Designing a minibinder for ribosomal protein uL23c

The target is uL23c, a protein of the chloroplast's large ribosomal subunit, from an alga of the Klebsormidiales. Its binding site combines a short helix, the loop preceding it and an extended stretch near the C terminus.

Target sequence: MRDIIRRPVFTEKSVQLLEKNQYTFEVDSKATKPEIKSFLESAFQVKVLSVNTHILPKKRASLLGRAVPRPRQKRAIVTLSWGDRIVFFLES

Starting binder, 64 residues: SIPVILESRKRVYYLRLTPDGYLYLEVYKKEGGRLRQLEFRRMKASRKEFLRVLQEVIEEILNQ

Co-folded model of the target and the binder:
Amino acid sequence: MRDIIRRPVFTEKSVQLLEKNQYTFEVDSKATKPEIKSFLESAFQVKVLSVNTHILPKKRASLLGRAVPRPRQKRAIVTLSWGDRIVFFLES
Amino acid sequence: SIPVILESRKRVYYLRLTPDGYLYLEVYKKEGGRLRQLEFRRMKASRKEFLRVLQEVIEEILNQ
């Protein structure tokens, strides 16, 4: 089973994007924009206006010597229709 | 400003930072379909301070 949305991402940049109703998530590296959109609309009952994805560069071996390669993290910045909000339910 | 809304089994948290630099934290207890306010906090805060408070709330929820 594949987890399309792994976790929300909270950084100074992603908090700033919330002012534009843009949410940032870590997503499965193989997740496509239509899959991310469909999942969020179904799971949170929101309208997704756009999905922008990118793969984060990690510090590579050349910067830190001969470190073992690691999988890169894929992020999605998702723009919701105004008035729509995502509620983050966390297990206690 | 757009709030970050966090929910646990027993509580709802609203956390927002206004453009004029004020952090608002509202904490509510769930009581049979009603919300009862447990905490209200307003303080001057930078985006870094807001992020730190957000991380603390997340950790509090996950450690309950």
């Amino acid at each position: 089973m594949r987890d399309i949305i792994r976790r929300p991402v909270f950084t100074e940049k992603s908090v700033q994007l919330l002012e534009k109703n843009q949410y940032t998530f870590e997503v499965d590296s193989k997740a496509t924009k239509p899959e991310i959109k469909s999942f969020l609309e179904s799971a949170f009952q929101v309208k997704v206006l756009s999905v922008n994805t990118h793969i984060l560069p990690k510090k590579r071996a050349s910067l830190l010597g001969r470190a073992v390669p690691r999988p890169r993290q894929k992020r999605a910045i998702v723009t919701l229709s105004w008035g729509d909000r995502i509620v983050f339910f966390l297990e206690s | 400003s757009i709030p970050v809304i966090l929910e646990s089994r027993k509580r709802v948290y609203y956390l927002r930072l206004t453009p004029d630099g004020y952090l608002y934290l509202e904490v509510y207890k769930k009581e049979g379909g009603r919300l009862r306010q447990l905490e209200f906090r307003r303080m001057k805060a930078s985006r870094k301070e807001f992020l730190r408070v957000l991380q603390e709330v997340i950790e509090e929820i996950l450690n309950q």

At the outset, the binder's first strand runs alongside target residues Arg85 to Leu90, while its helix faces the target's Phe10 to Gln16 and reaches Leu90. Every structure and every effect on binding described here is computed by a predictive model, not measured.

1. What happens with proline in place of the binder's Ser8? The modelled interaction gets weaker. Serine, in the loop after the first strand, only grazes target Phe89 and Leu90, yet the mutant cannot be placed reliably on the target. Proline may restrict the backbone where it leaves the interface.

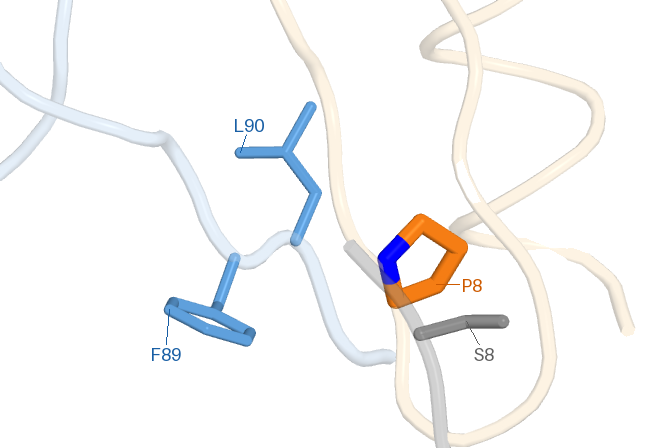
Proline in place of Ser8 near target Phe89 and Leu90, with the old side chain gray, the new one orange and target residues blue. The close-ups each come from a single predicted structure, whose polar contacts are dashed; the text goes by what most predictions agree on, which may be fewer bonds.

2. How does the first strand take aspartate in place of Ile2 together with tryptophan in place of Glu7? The pair is predicted to be damaging. Ile2 rests against target Leu18, Asn21 and Arg85, while Glu7 lies against Val87 and Phe89 and forms backbone hydrogen bonds with Phe88 and Leu90. The mutant has no dependable bound arrangement. Lost hydrophobic contact or added bulk could be responsible.

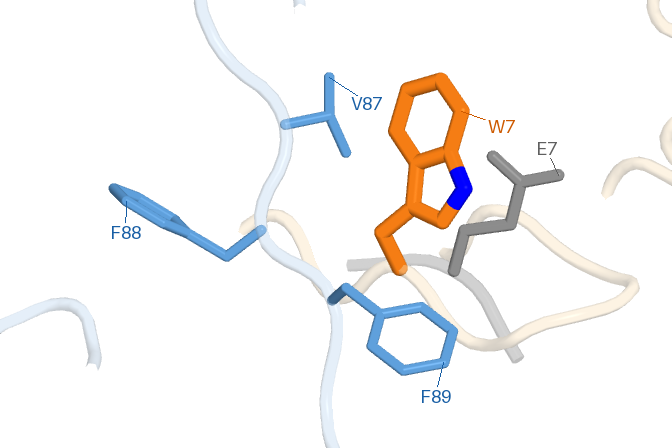
Tryptophan in place of Glu7, beside target Val87, Phe88 and Phe89.

3. What about glycine in place of Leu62, near the end of the binder's helix? This is predicted to be neutral. Faint contacts with target Leu90 and Glu91 give way to one with Ser92, and binder Leu6 shifts from target Phe88 to Leu90. Leu62 seems to contribute little, and the starting design remains the current lead.

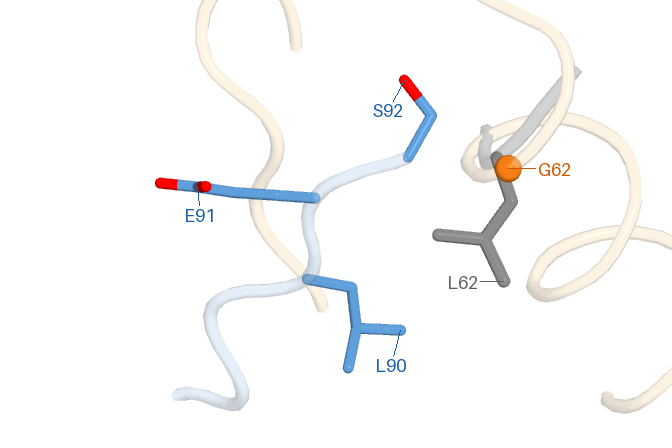
Glycine in place of Leu62, with target Leu90, Glu91 and Ser92.

4. Does tyrosine in place of Lys48 suit the binder's helix? It is expected to hurt. Lysine lies against target Glu12, whereas with tyrosine the binder's placement becomes uncertain. A flexible, positive side chain plausibly suits this acidic neighbour better than a bulky ring.

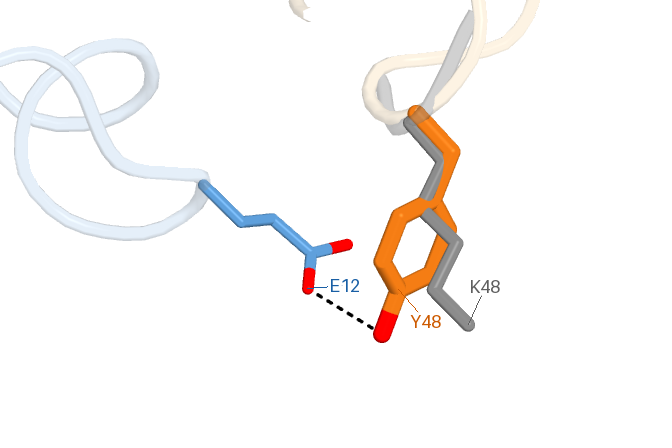
Tyrosine in place of Lys48, next to target Glu12.

5. What does arginine in place of the binder's Leu62 do? It is predicted to be tolerated, without a gain, and is not kept. Leucine brushes target Leu90 and Glu91, and arginine brushes only Glu91, so the opposite charges hardly engage. Binder Leu6 also loses contact with target Phe88.

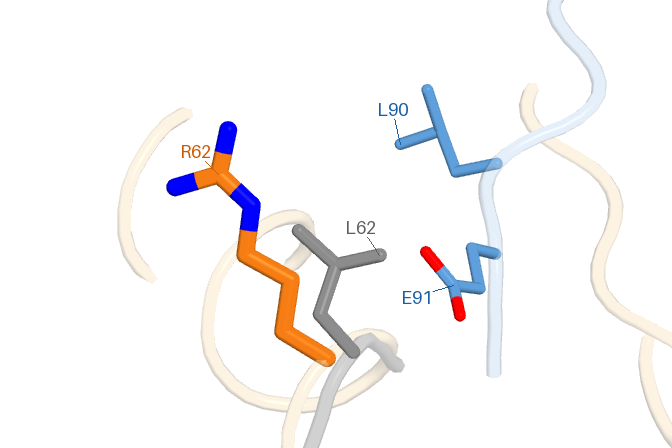
Arginine in place of Leu62, near target Leu90 and Glu91.

6. How does the binder's helix fare with valine in place of Leu51? The modelled interaction gets stronger. Leucine contacts target Phe10, Thr11 and Glu12; valine exchanges Phe10 for Val15, and binder Arg47 now reaches target Glu12. The shorter hydrophobic side chain may let the two helices settle together more comfortably. This mutant becomes the current lead.

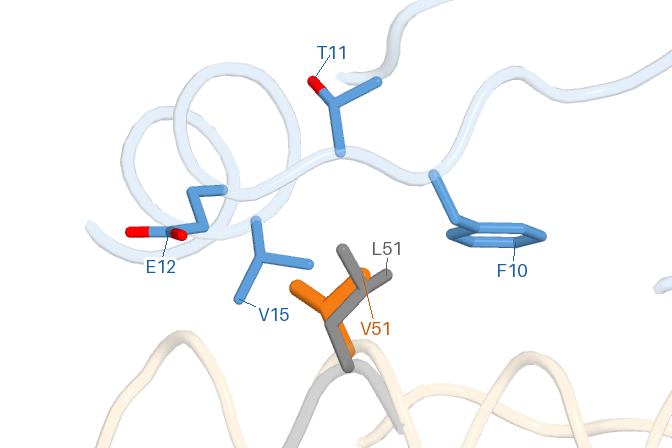
Valine in place of Leu51, among target Phe10, Thr11, Glu12 and Val15.

7. What follows from aspartate in place of Glu7 in the binder's strand? The substitution is predicted to be deleterious. Both residues make backbone hydrogen bonds with target Phe88 and Leu90 and lean on Phe89, so the contacts offer no explanation. Aspartate's poorer fit to strand geometry is one possibility.

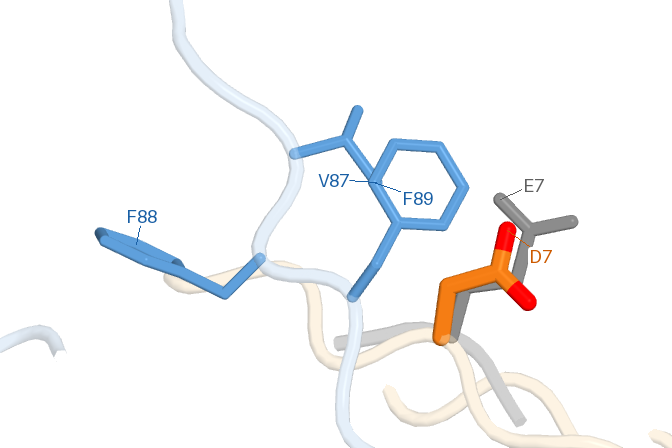
Aspartate in place of Glu7, beside target Val87, Phe88 and Phe89.

8. And valine in place of the binder's Glu7? This too is expected to hurt. The backbone bonds to target Phe88 and Leu90 and the contact with Phe89 all survive. Valine is well suited to strands, so strand preference alone cannot account for both results.

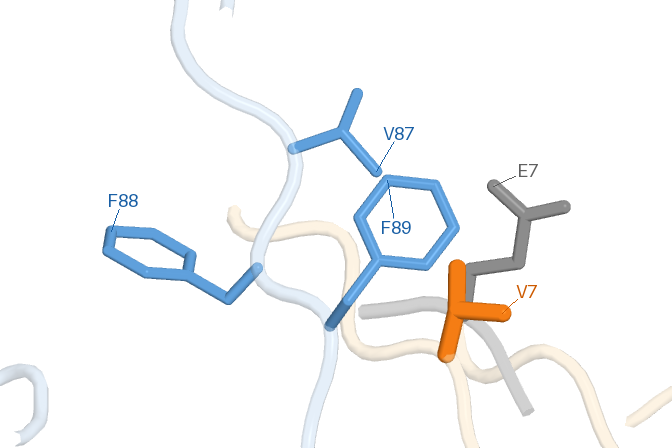
Valine in place of Glu7, beside target Val87, Phe88 and Phe89.

9. Does leucine in place of Ile61, late in the binder's helix, make a difference? The modelled interaction gets weaker. Either isomer meets target Leu90, and binder Gln64 even gains a hydrogen bond involving the backbone with target Ser92. Side-chain shape may matter, but the contacts leave the cause open.

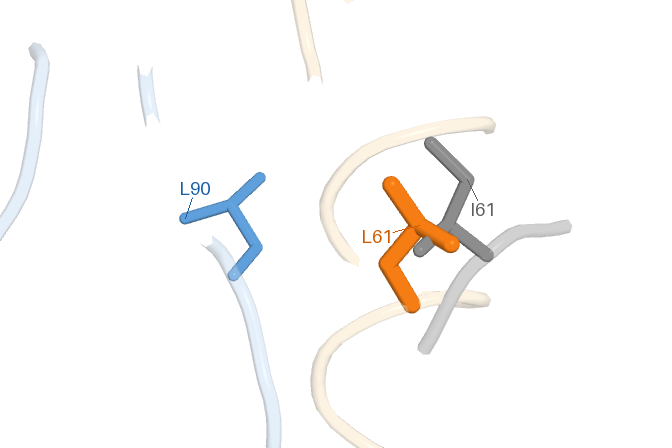
Leucine in place of Ile61, against target Leu90.

10. What if the strand carries histidine in place of Pro3 and threonine in place of Ile5? Together they are predicted to be beneficial, and both enter the current lead. Histidine retains proline's contact with target Arg85. Threonine gives up isoleucine's contact with Arg85 but keeps Val87 and the backbone bond to Phe88. Binder Ile2 moves from target Asn21 onto Val15, Leu18 and Glu19, perhaps seating the strand's tip better. This mutant alone cannot divide the credit.

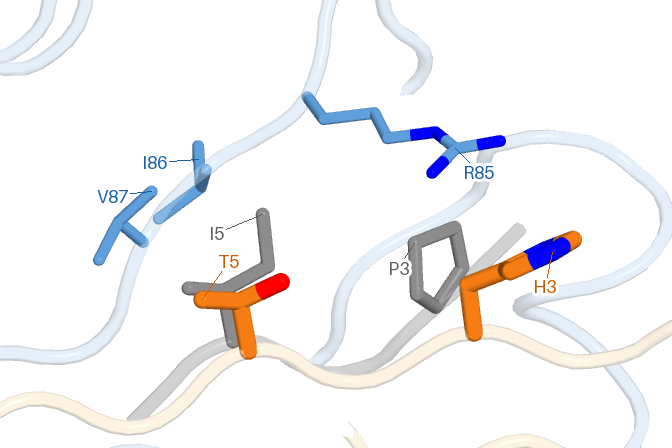
Histidine in place of Pro3 and threonine in place of Ile5, with target Arg85, Ile86 and Val87.

11. How does leucine in place of Ile2 behave at that tip? It is predicted to be damaging. Leucine keeps target Leu18 and Glu19 but loses Val15, suggesting that isoleucine's branching fits better. Elsewhere, binder Leu6 gains target Phe10, and binder Arg47 trades target Glu12 for a salt bridge with Glu19, evidently without making up the difference.

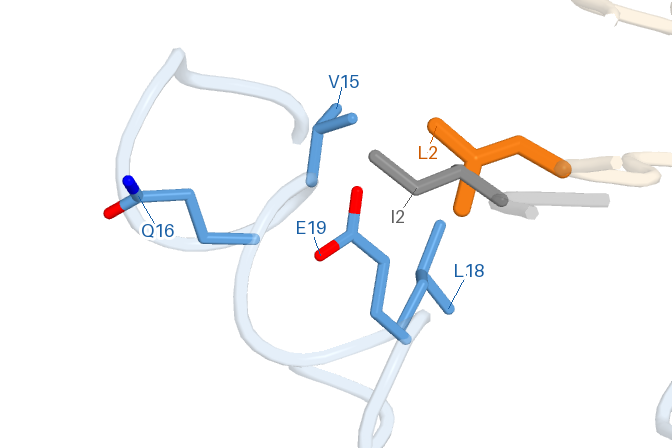
Leucine in place of Ile2, near target Val15, Gln16, Leu18 and Glu19.

12. What comes of putting proline back in place of the binder's His3, leaving Thr5? The reversal is expected to hurt. Contact with target Arg85 becomes marginal, although binder Leu6 gains target Phe10 and binder Arg47 pairs with target Glu19. This isolates a contribution from histidine, which may lie better against arginine and, unlike proline, leaves the strand's backbone flexible.

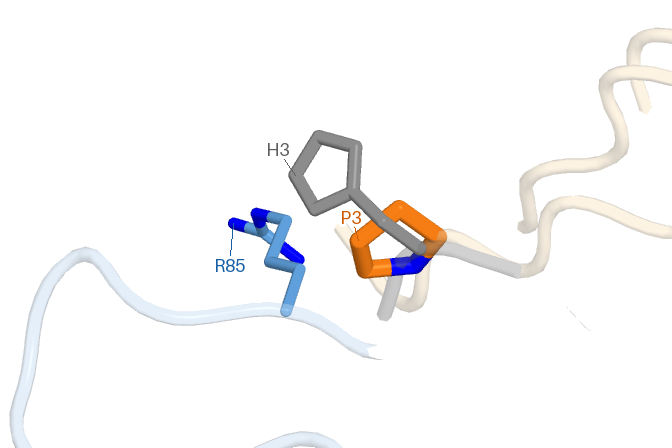
Proline in place of His3, next to target Arg85.

13. What is the effect of isoleucine in place of Leu54, midway along the binder's helix? It is predicted to be advantageous and joins the current lead. Both side chains touch target Phe10, but now binder Leu6 does too. The altered branching may help helix and strand close around the aromatic ring.

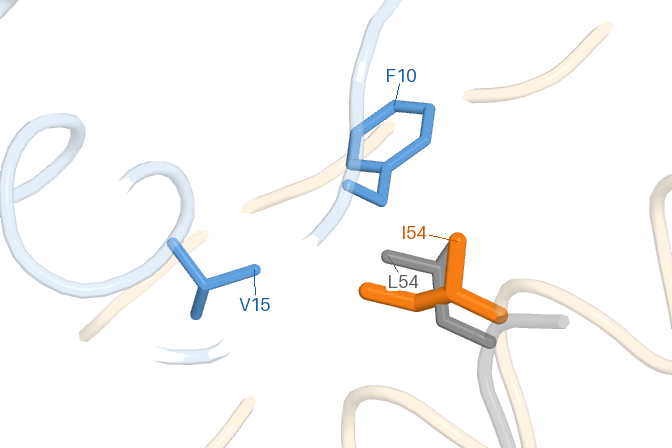
Isoleucine in place of Leu54, with target Phe10 and Val15.

14. How does the strand respond to glutamine in place of Leu6? The modelled interaction gets much weaker. Leucine nestles against target Phe10 and Phe88, while glutamine scarcely reaches either. A polar amide is probably a poor partner for these hydrophobic rings.

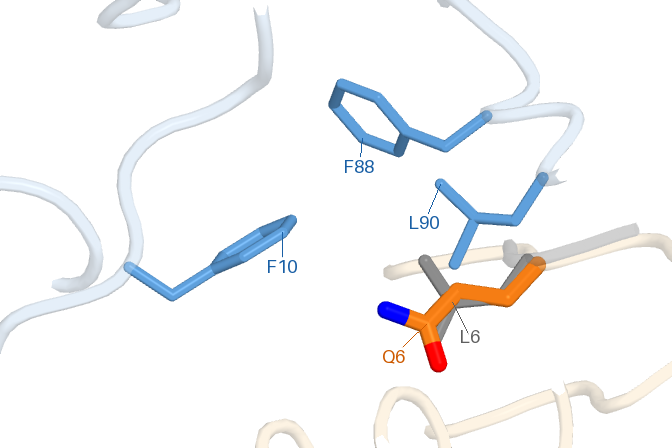
Glutamine in place of Leu6, among target Phe10, Phe88 and Leu90.

15. What about lysine in place of Ile61 in the binder's helix? The prediction is that it is deleterious. Contact with target Leu90 persists, and binder Leu6 gains that contact too. Considering the leucine mutant as well, the position seems to prefer isoleucine's particular shape, and a charge beside Leu90 may add a cost.

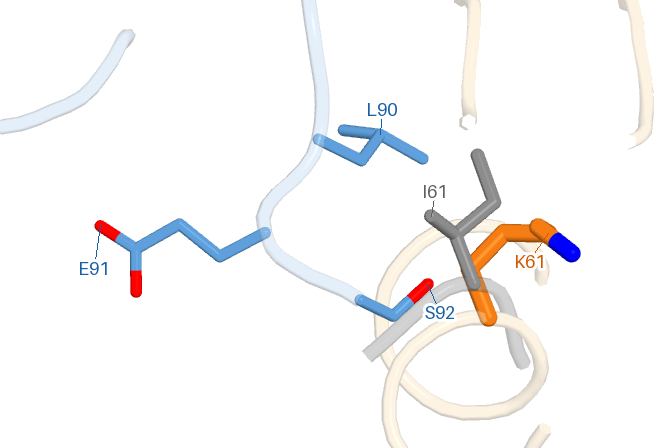
Lysine in place of Ile61, near target Leu90, Glu91 and Ser92.

16. What does arginine in place of Leu62 do in the current lead? Here it is expected to help, and it is kept. Leucine grazes target Glu91, while arginine has no persistent target contact, so direct contacts do not explain the gain. The same substitution is predicted to be neutral in the starting design, suggesting that its value depends on the surrounding sequence.

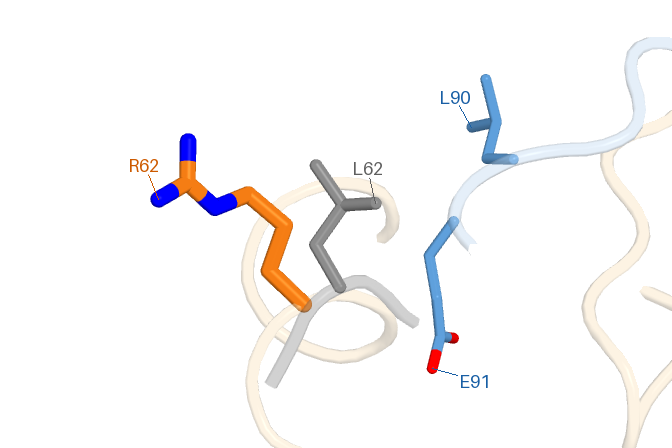
Arginine in place of Leu62, near target Leu90 and Glu91.

17. How does valine in place of the binder's Glu7 fare in this background? It is now predicted to be neutral and is not adopted. Valine preserves the backbone bonds to target Phe88 and Leu90 and the contact with Phe89, and adds Val87. That extra hydrophobic contact might offset whatever valine costs in the earlier mutant.

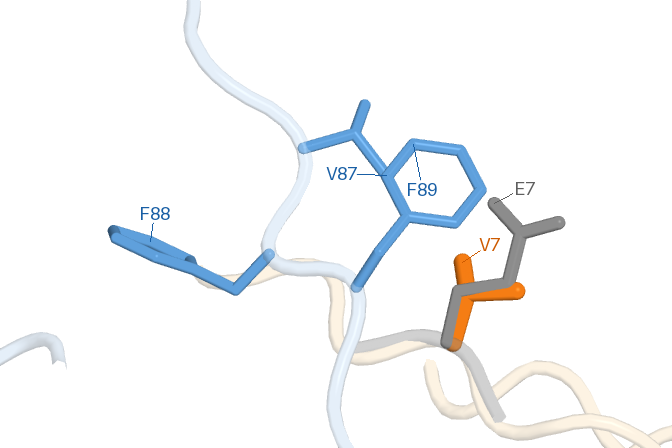
Valine in place of Glu7, beside target Val87, Phe88 and Phe89.

18. What happens with lysine in place of Arg9 in the binder's loop and glutamate in place of Val51 in its helix? The combination is predicted to be severely damaging. Lysine, like arginine, only skims target Phe89. Glutamate keeps target Thr11 and Val15 but loses Glu12. Binder Arg47 and Lys48 also leave Glu12, with Arg47 forming a salt bridge to target Glu19. Repulsion between the new glutamate and Glu12 is a plausible cause, though neither substitution is tested alone.

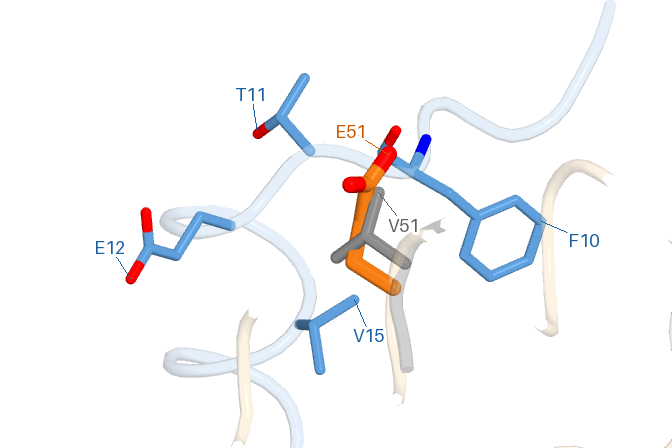
Glutamate in place of Val51, among target Phe10, Thr11, Glu12 and Val15.

19. Does methionine in place of Ser8 suit the binder's loop? It is expected to hurt greatly. Serine's light contacts with target Phe89 and Leu90 disappear, methionine finds no lasting partner, and binder Ile58 loses target Leu90. Together with the proline mutant, this suggests that a small, adaptable residue here supports the neighbouring packing.

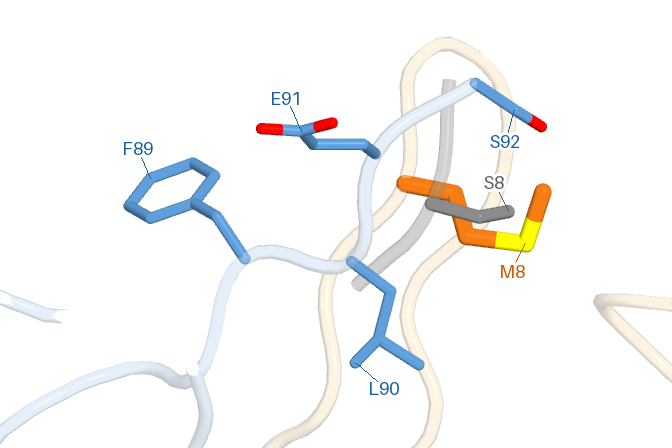
Methionine in place of Ser8, near target Phe89, Leu90, Glu91 and Ser92.

The best design is mutant 16, whose modelled interaction is far stronger than that of the starting binder and whose interface is predicted with confidence. It carries histidine in place of Pro3, threonine in place of Ile5, valine in place of Leu51, isoleucine in place of Leu54 and arginine in place of Leu62.

Final binder: SIHVTLESRKRVYYLRLTPDGYLYLEVYKKEGGRLRQLEFRRMKASRKEFVRVIQEVIEEIRNQ

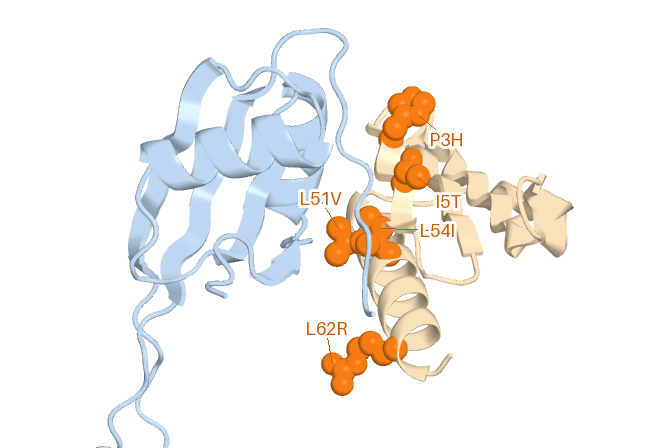
The final complex, with the target pale blue, the binder pale orange and the side chains that differ from the start as orange spheres.

So what does this target want from a binder? The predictions favor a strand whose positions 5 and 7 hydrogen-bond to the target backbone at Phe88 and Leu90, backed by hydrophobic side chains. Binder Val4, Leu6, Ile54, Ile58 and Ile61 together cover target Phe10, Phe88 and Leu90, and binder Gln55 bonds to the backbone of Phe10. Shape appears to count, with isoleucine preferred to leucine at binder positions 2, 54 and 61, and valine at 51. The predictions also favor binder His3, hydrogen-bonded to target Arg85, and a helix that sets Phe50 against target Val15 and the positive Arg47 and Lys48 beside target Glu12.

On the binder, they argue against a polar residue at 6, lysine at 61, tyrosine at 48, proline at 3, proline or methionine in place of Ser8 and, less certainly, an acid at 2 or 51. Nothing tried at position 7 is predicted to improve on glutamate.